Designing a minibinder against a DUF7832 domain-containing protein

The target is a DUF7832 domain-containing protein from Neisseriaceae, and the sequence used may represent a single domain of it. Its binding site spans several helices and their neighbouring loops, mixing hydrophobic side chains with polar and charged ones.

Target sequence: MHYDHISFHLDNYPQDLAPQQAAHHIGYYYAWAVSQNLHSEAASRLPTFHLLKNGYISGTTFVLSELGGGIDETCFNELGNRFTQYYYEDEDEGYGHFINDYFQALDLDSESGFYRTADAPEIQQKLNIVFQAAFEKWRNSLQ

Starting binder sequence: RFRARMTRRSFIREEPDGGLVLVVEVELEYELSSGTVRTVSFELEIPLSGMSDEDVEEVIRRLAERSQ

Co-folded model of the target and the binder:
Amino acid sequence: MHYDHISFHLDNYPQDLAPQQAAHHIGYYYAWAVSQNLHSEAASRLPTFHLLKNGYISGTTFVLSELGGGIDETCFNELGNRFTQYYYEDEDEGYGHFINDYFQALDLDSESGFYRTADAPEIQQKLNIVFQAAFEKWRNSLQ
Amino acid sequence: RFRARMTRRSFIREEPDGGLVLVVEVELEYELSSGTVRTVSFELEIPLSGMSDEDVEEVIRRLAERSQ
Repeated sequence: MHYDHISFHLDNYPQDLAPQQAAHHIGYYYAWAVSQNLHSEAASRLPTFHLLKNGYISGTTFVLSELGGGIDETCFNELGNRFTQYYYEDEDEGYGHFINDYFQALDLDSESGFYRTADAPEIQQKLNIVFQAAFEKWRNSLQ
Repeated sequence: RFRARMTRRSFIREEPDGGLVLVVEVELEYELSSGTVRTVSFELEIPLSGMSDEDVEEVIRRLAERSQ
């Protein structure tokens, strides 16, 4: 059903952190997906979608305010779902392509740092480069 | 049986300077692996004052459409 949801992260979650911080990685991914037109038509009709597309709000804000705190198959078009199923799925216990790329791009060396990453445009820009490279590599392998 | 439910309430608030803010009140109910159910609430604020009139009108139109 869901690829990810903030509630998946709240078991044993650091008590000093607001629960919204569990959405930062989800938001970064979805904002990138929207920038590549991988979103569904249904998502494009949500009240603040054009604000996300134009960069006025972050992916975190959109995921929390419009998508119920997570991403599922209804959030993406066909191409978006094919890539997200590949990229977001774990290959070994606990980690897959997305999580490995996220940790490496942000120089995270622990789970404690994962939820402490800020919701910031410069981080979005850095992650967009990483996600785009993964998407292009995956897309080329289909040929 | 792990589950979560998020509900939201959205409305437009006018600031004293006439600027508009979209306020989204969120309530998240979720179940821990222990079976304990927790509820957290928080508020998101989206300033609309830096946007074109058309973008603001579109937000308002879509919000009214959703609330039916």

The 68-residue binder meets this site with three strands, a helix and adjoining loops. All structures and changes in binding described here are computational predictions rather than observations. Each candidate is made from, and compared with, the best design so far, called the incumbent. Edited residues always belong to the binder.

1. The candidate combines Ile46Phe, Asp55Glu and Ala64Arg. Ile46, on the third strand, rests against target Ile57 and Thr61; in the helix, Asp55 contacts target His50 and Ala64 has no lasting partner. A large loss is predicted. Phe46 trades target Thr61 for Ser58, while Glu55 leaves His50. The ring may unsettle the packing in this combination, but no single edit can be blamed.

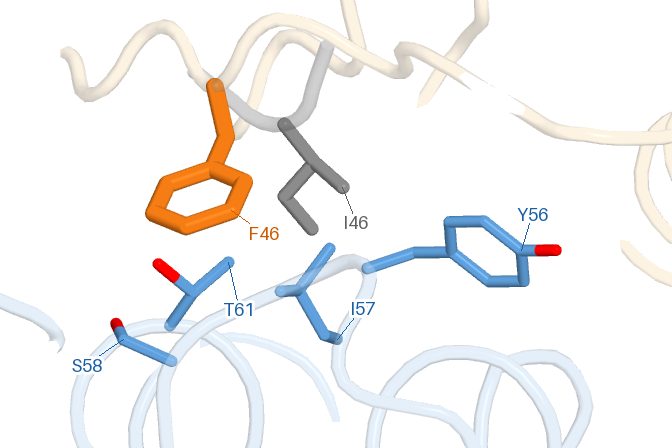
Ile46Phe near target Ile57, Ser58 and Thr61, with the old binder overlaid on the new pose (old side chain gray, new orange, target residues blue). Dashes in these pictures mark polar contacts in a single prediction; the description keeps to bonds found in a majority of the models.

2. Val24Lys replaces a second-strand valine lying against target Ser65. The candidate is expected to be a much weaker binder. Lys24 keeps that contact and forms a salt bridge with target Glu66, which binder Arg66 relinquishes. The likely cost is partly burying a charge with no net gain in ion pairs.

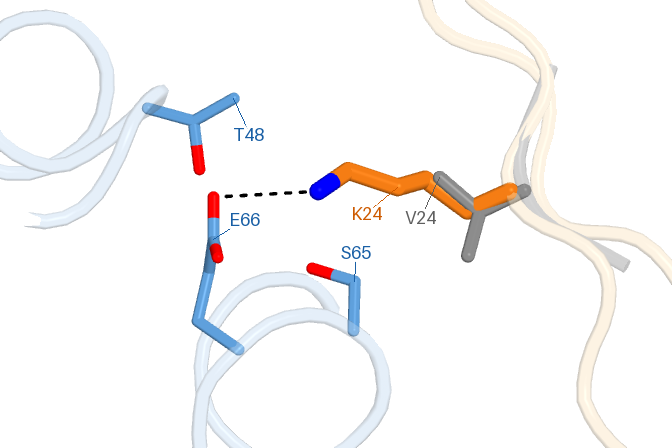
Val24Lys beside target Thr48, Ser65 and Glu66.

3. Met6Ala, Ile46Phe and Val59Leu alter residues touching, respectively, target Gly68 and Gly69, Ile57 and Thr61, and Leu51. The candidate scores about level with the incumbent and is not kept. The binder shifts: Ala6 loses contact, Phe46 adds target Thr48, Leu51 and Ser65, and Leu59 moves to Pro47 and Thr48. Broader packing around the ring may offset what the first strand gives up.

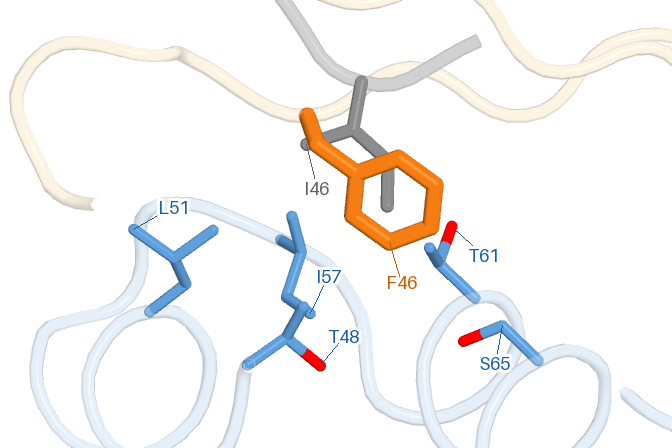
Ile46Phe among target Thr48, Leu51, Ile57, Thr61 and Ser65.

4. Asp55Glu alone lengthens a helix residue that leans on target His50 and hydrogen-bonds to it through its own backbone. Predicted binding is essentially unchanged. Glu55 preserves both interactions and adds a hydrogen bond to target Asn54, perhaps worth little because water competes for these groups.

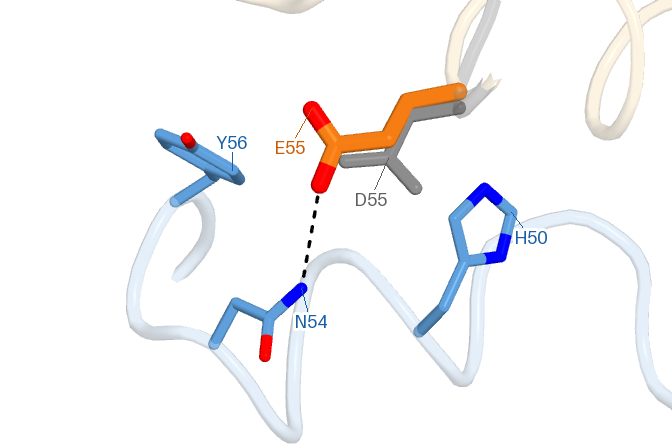
Asp55Glu with target His50, Asn54 and Tyr56.

5. Leu32Arg, Leu48Met and Arg66Tyr come together. Leu32 touches target Asp11, Leu48 grazes Leu51, and Arg66 lies on Pro47 while pairing with Glu66. Neither gain nor loss is predicted. Arg32 forms a salt bridge with target Asp11, Met48 has no stable contact, and Tyr66 covers Leu46 and Pro47. The lost bridge to Glu66 appears either dispensable or compensated.

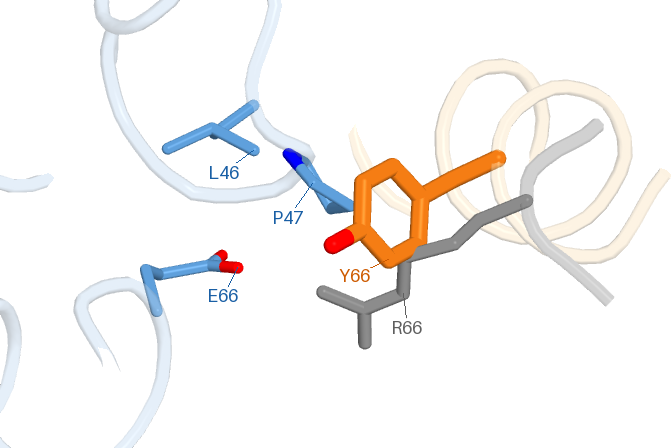
Arg66Tyr beside target Leu46, Pro47 and Glu66.

6. Met6Tyr changes the first-strand residue lying over target Gly68 and Gly69. The edit is expected to help, and this candidate becomes the incumbent. Tyr6 retains both glycine contacts and hydrogen-bonds to the backbone of target Leu64, although binder Arg8 loses its bond to Ser65 and binder Ile46 leaves Ile57. Glycines leave the main chain accessible, which probably suits a flat ring tipped with a hydroxyl.

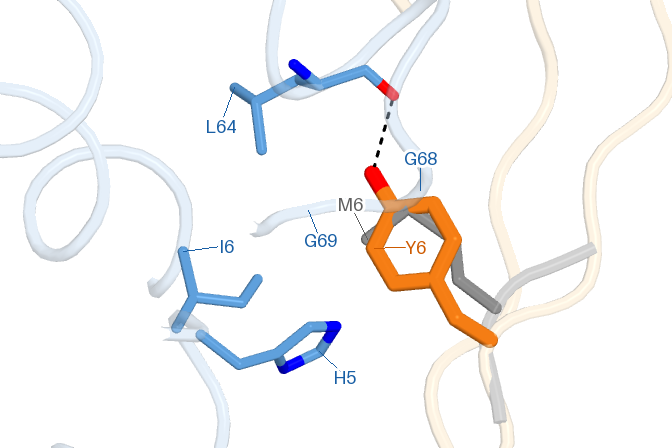
Met6Tyr with target Leu64, Gly68 and Gly69.

7. The edits are Arg1Tyr, Leu44Asp and Arg66Gln. Arg1 has no regular partner, third-strand Leu44 sits against target Leu64 and Ser65, and Arg66 meets Pro47 and Glu66. The candidate is expected to be a weaker binder. Tyr1 stays free, Asp44 turns to hydrogen-bond with target Thr61, and Gln66 keeps only Pro47. Replacing hydrophobic packing with a carboxylate is a plausible cause, though it is not isolated.

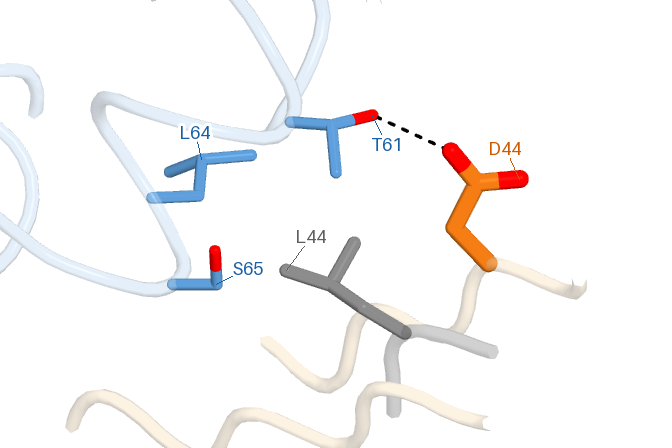
Leu44Asp near target Thr61, Leu64 and Ser65.

8. Met51Val, Ser52Pro and Asp55Leu reshape the junction of a loop and the helix. Met51 contacts target Leu51 and Tyr56, Ser52 is unengaged, and Asp55 meets His50. The result is a predicted gain, and all three edits join Tyr6 in the new incumbent. Val51 and Leu55 both press against target Leu51 and Tyr56, Pro52 also reaches Tyr56, and binder Glu58 now hydrogen-bonds to His50. Fuller coverage of this hydrophobic patch probably helps, with credit belonging to the group.

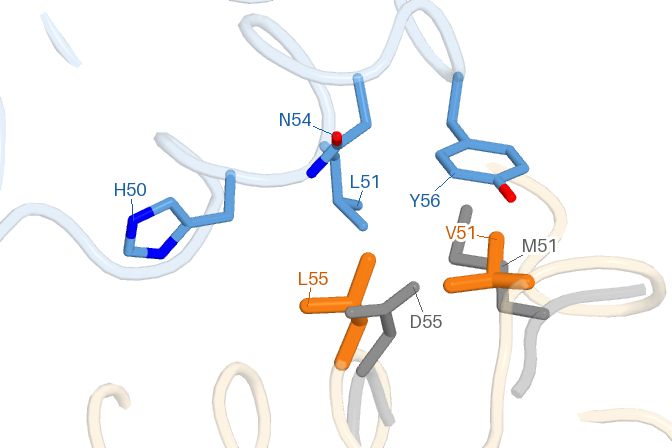
Asp55Leu and Met51Val with target His50, Leu51, Asn54 and Tyr56.

9. Tyr6Ala, Ile46Tyr and Arg66Ser replace the ring at the target's glycine pair, the isoleucine on Thr61, and the arginine at Pro47 and Glu66. The candidate scores far below the incumbent. Ala6 retains only target Gly68, Tyr46 moves to Ile57, and Ser66 merely brushes Pro47. Removing the tyrosine's hydrogen bond and packing likely contributes, alongside the other disruptions.

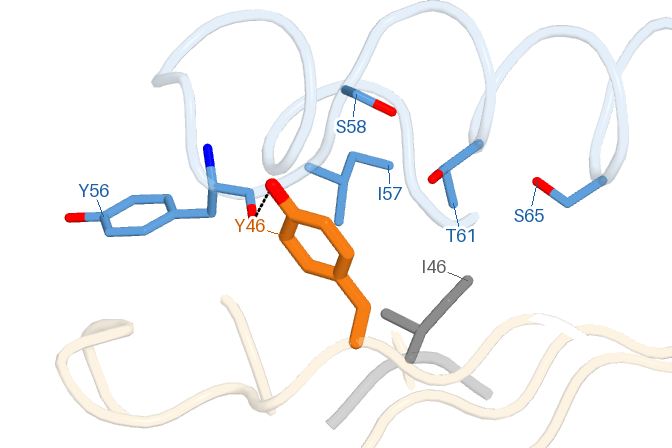
Ile46Tyr among target Tyr56, Ile57, Ser58 and Thr61.

10. Phe2Tyr, Tyr6Asp and Val59Tyr are combined. Phe2 contacts target His5 and Phe8, Tyr6 spans the glycines and the Leu64 backbone, and Val59 touches Thr48 and Leu51. Together the edits are expected to hurt greatly. Tyr2 and Asp6 hardly reach the target, while Tyr59 exchanges Leu51 for Pro47. A short, charged aspartate seems a poor substitute for the ring, though the other edits may share responsibility.

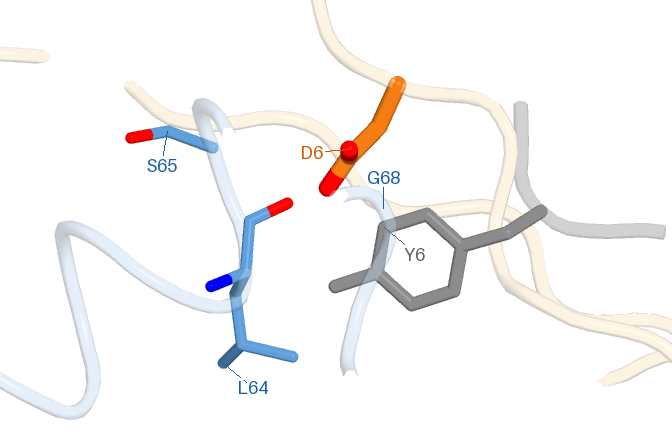
Tyr6Asp near target Leu64, Ser65 and Gly68, with the old binder overlaid on the new pose.

11. Tyr6Ala, Ile46Phe and Leu55Asp affect contacts with the target's glycines and Leu64, with Thr61, and with Leu51 and Tyr56, respectively. The predicted loss is large. Ala6 touches only target Gly68, Phe46 stays on Thr61, and Asp55 returns to His50; binder Val51 also loses target Leu51. The candidate probably suffers from eroding both previously improved regions at once.

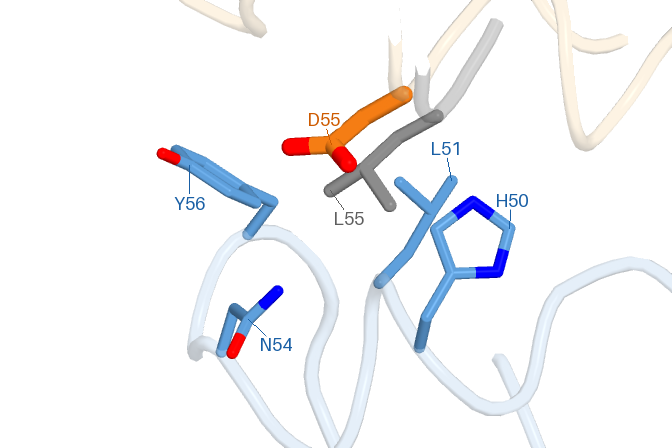
Leu55Asp beside target His50, Leu51 and Tyr56.

12. Leu28Ala shortens a second-strand residue resting on target Ile6 and Ser7, while Ile46Trp and Leu48Tyr enlarge residues touching Thr61 and skimming Leu51. The candidate scores far below the incumbent. No reliable bound arrangement emerges, so its contacts cannot be interpreted. Lost packing and crowding by two large rings are possibilities only.

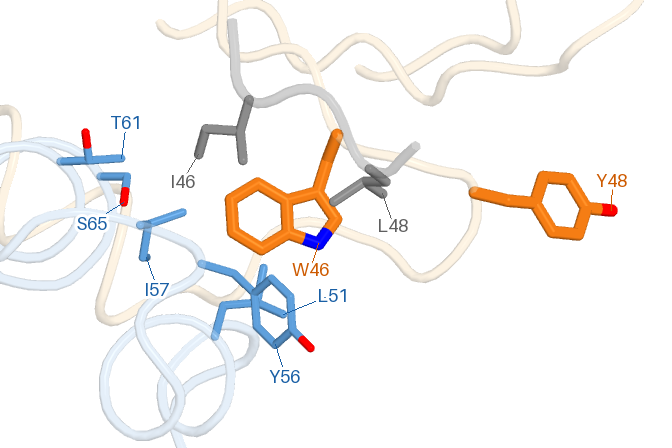
Ile46Trp and Leu48Tyr overlaid on the earlier design's pose, near target Leu51, Tyr56, Ile57 and Thr61.

13. Phe2Met accompanies Arg62Tyr and Leu63Lys. Phe2 meets target His5 and Phe8; both helix residues contact Pro47, and Arg62 also lies along Arg45 and hydrogen-bonds to the backbone of Ser44, Arg45 and Leu46. Weaker binding is expected. Met2 makes only glancing contacts, Tyr62 keeps just Pro47, and Lys63 disengages. Arginine can donate to several carbonyls at once, which tyrosine cannot, so that lost network is a likely contributor.

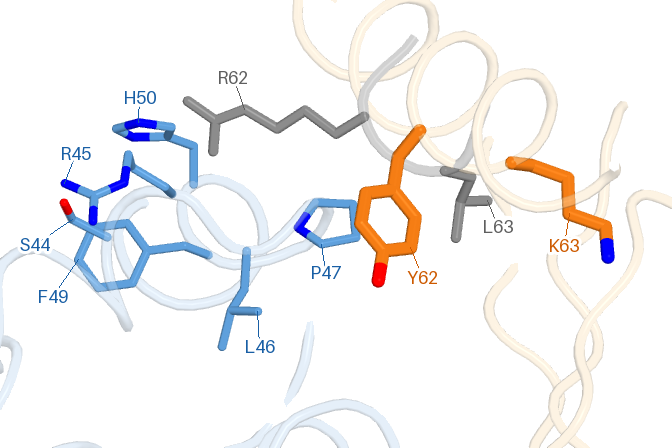
Arg62Tyr and Leu63Lys beside target Ser44, Arg45, Leu46 and Pro47.

14. Leu63Thr puts a smaller, more polar residue where leucine meets target Pro47. The candidate scores about the same as the incumbent, which stays. Thr63 only grazes the proline, suggesting that close packing from this position contributes little.

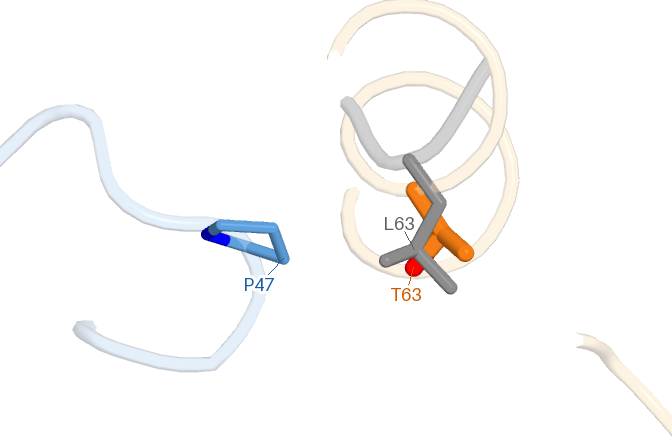
Leu63Thr next to target Pro47.

15. Arg1Trp changes the binder's first residue, which has no persistent target contact. Predicted binding holds steady. Trp1 finds no partner either, so the side chain here probably matters little to the interface.

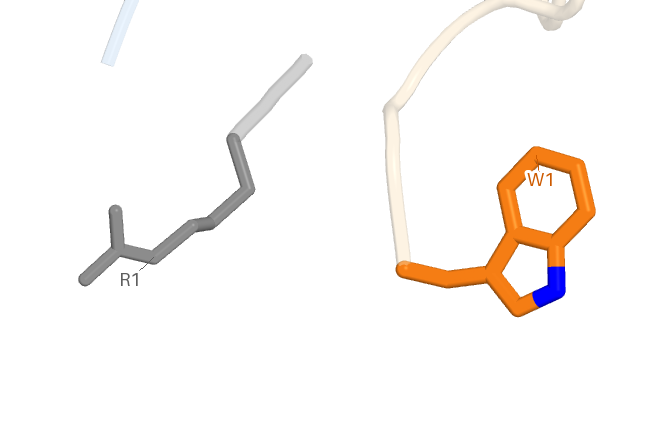
Arg1Trp, with the old binder overlaid on the new pose and no target residue close enough to draw.

16. Phe2Leu removes the loop's aromatic ring from beside target His5 and Phe8. No appreciable change is predicted. Leu2 makes only faint contact with target Ser7 and Phe8, implying that the ring's packing is not essential.

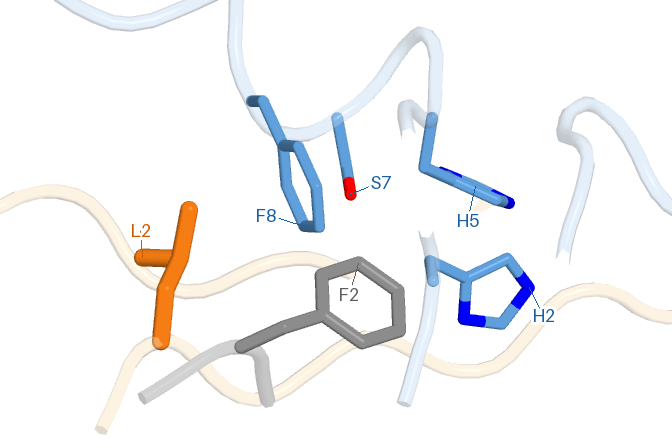
Phe2Leu near target His2, His5, Ser7 and Phe8.

17. Phe2His substitutes a smaller, polar ring at the same contact with target His5 and Phe8. The candidate scores on a par with the incumbent. Binder His2 keeps only the Phe8 contact, which supports reading this position as a tolerant edge of the interface.

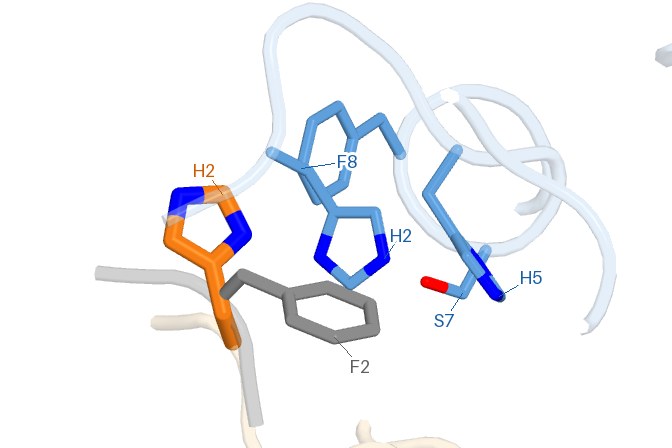
Phe2His near target His2, His5, Ser7 and Phe8.

18. Ala4Asn, Gly50Ser and Arg66Lys are tried together. Ala4 and Gly50 lightly touch target Ser7 and Tyr56, respectively, while Arg66 engages Pro47 and Glu66. Expected binding is about the same, and none is adopted. Asn4 hydrogen-bonds to target His5 and Ser7, Ser50 remains marginal, and Lys66 keeps Pro47 without the salt bridge. These changes may cancel, or each may be minor.

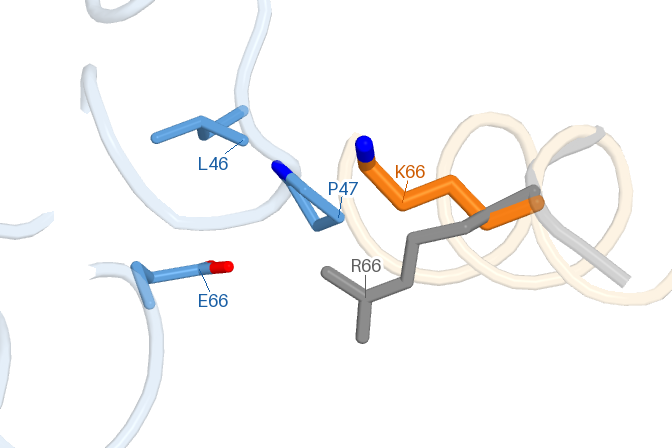
Arg66Lys with target Leu46, Pro47 and Glu66.

19. Ser33Thr, Ile46Leu and Leu63Met alter a loop serine hydrogen-bonded to target Asp11 and the residues resting on Thr61 and Pro47. The outcome is a predicted loss. All three replacements keep their partners, and binder Tyr6 adds packing against target Leu64, so the contacts do not explain the result.

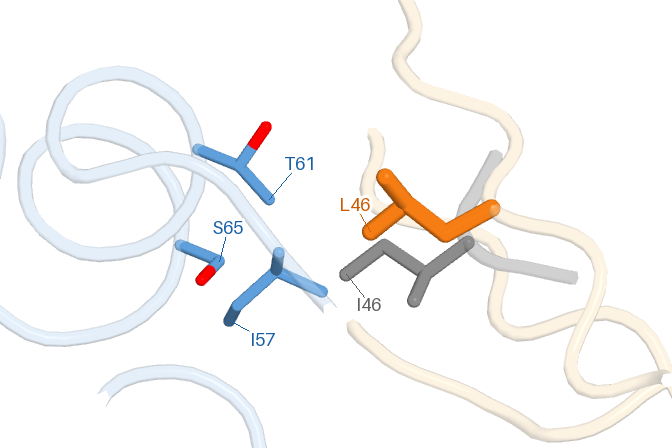
Ile46Leu beside target Ile57, Thr61 and Ser65.

The best design overall is candidate 8, which carries Met6Tyr, Met51Val, Ser52Pro and Asp55Leu. It is expected to be a stronger binder than the starting design, and its interface is modelled with confidence.

Final binder sequence: RFRARYTRRSFIREEPDGGLVLVVEVELEYELSSGTVRTVSFELEIPLSGVPDELVEEVIRRLAERSQ

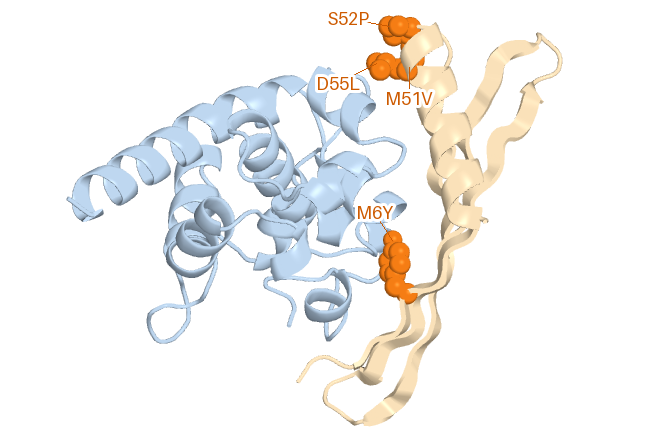
The whole final complex, with the target pale blue, the binder pale orange and side chains that differ from the start as orange spheres.

Against this target, the predictions most clearly favor two features. One is tyrosine at binder position 6, covering target Gly68 and Gly69 while hydrogen-bonding to the Leu64 backbone; this is the only gain traced to a single edit. The other is a compact hydrophobic group, binder Val51, Pro52 and Leu55, over target Leu51 and Tyr56, with binder Glu58 bonding to nearby His50.

They also favor keeping the nonpolar face of the strands, including binder Val24, Leu28, Leu44 and Ile46, and keeping Arg62 against the target backbone from Ser44 to Leu46. Apart from Val24, that evidence comes from combined edits. Binder Tyr30, Val40 and Phe42 extend this face but are never varied. Positions 1, 2 and 63 tolerate the single replacements tried, and the Arg66 salt bridge can be lost in some combinations without a predicted penalty.

The changes to avoid are a lysine at position 24 and, less certainly, a carboxylate at 44 or a short side chain in place of Tyr6. Aromatic residues at 46 are risky: they accompany large predicted losses in all but one candidate, where the binder shifts and only breaks even. An added hydrogen bond or salt bridge does not by itself promise a gain, and the predictions favor polar contacts that come with well-fitted packing.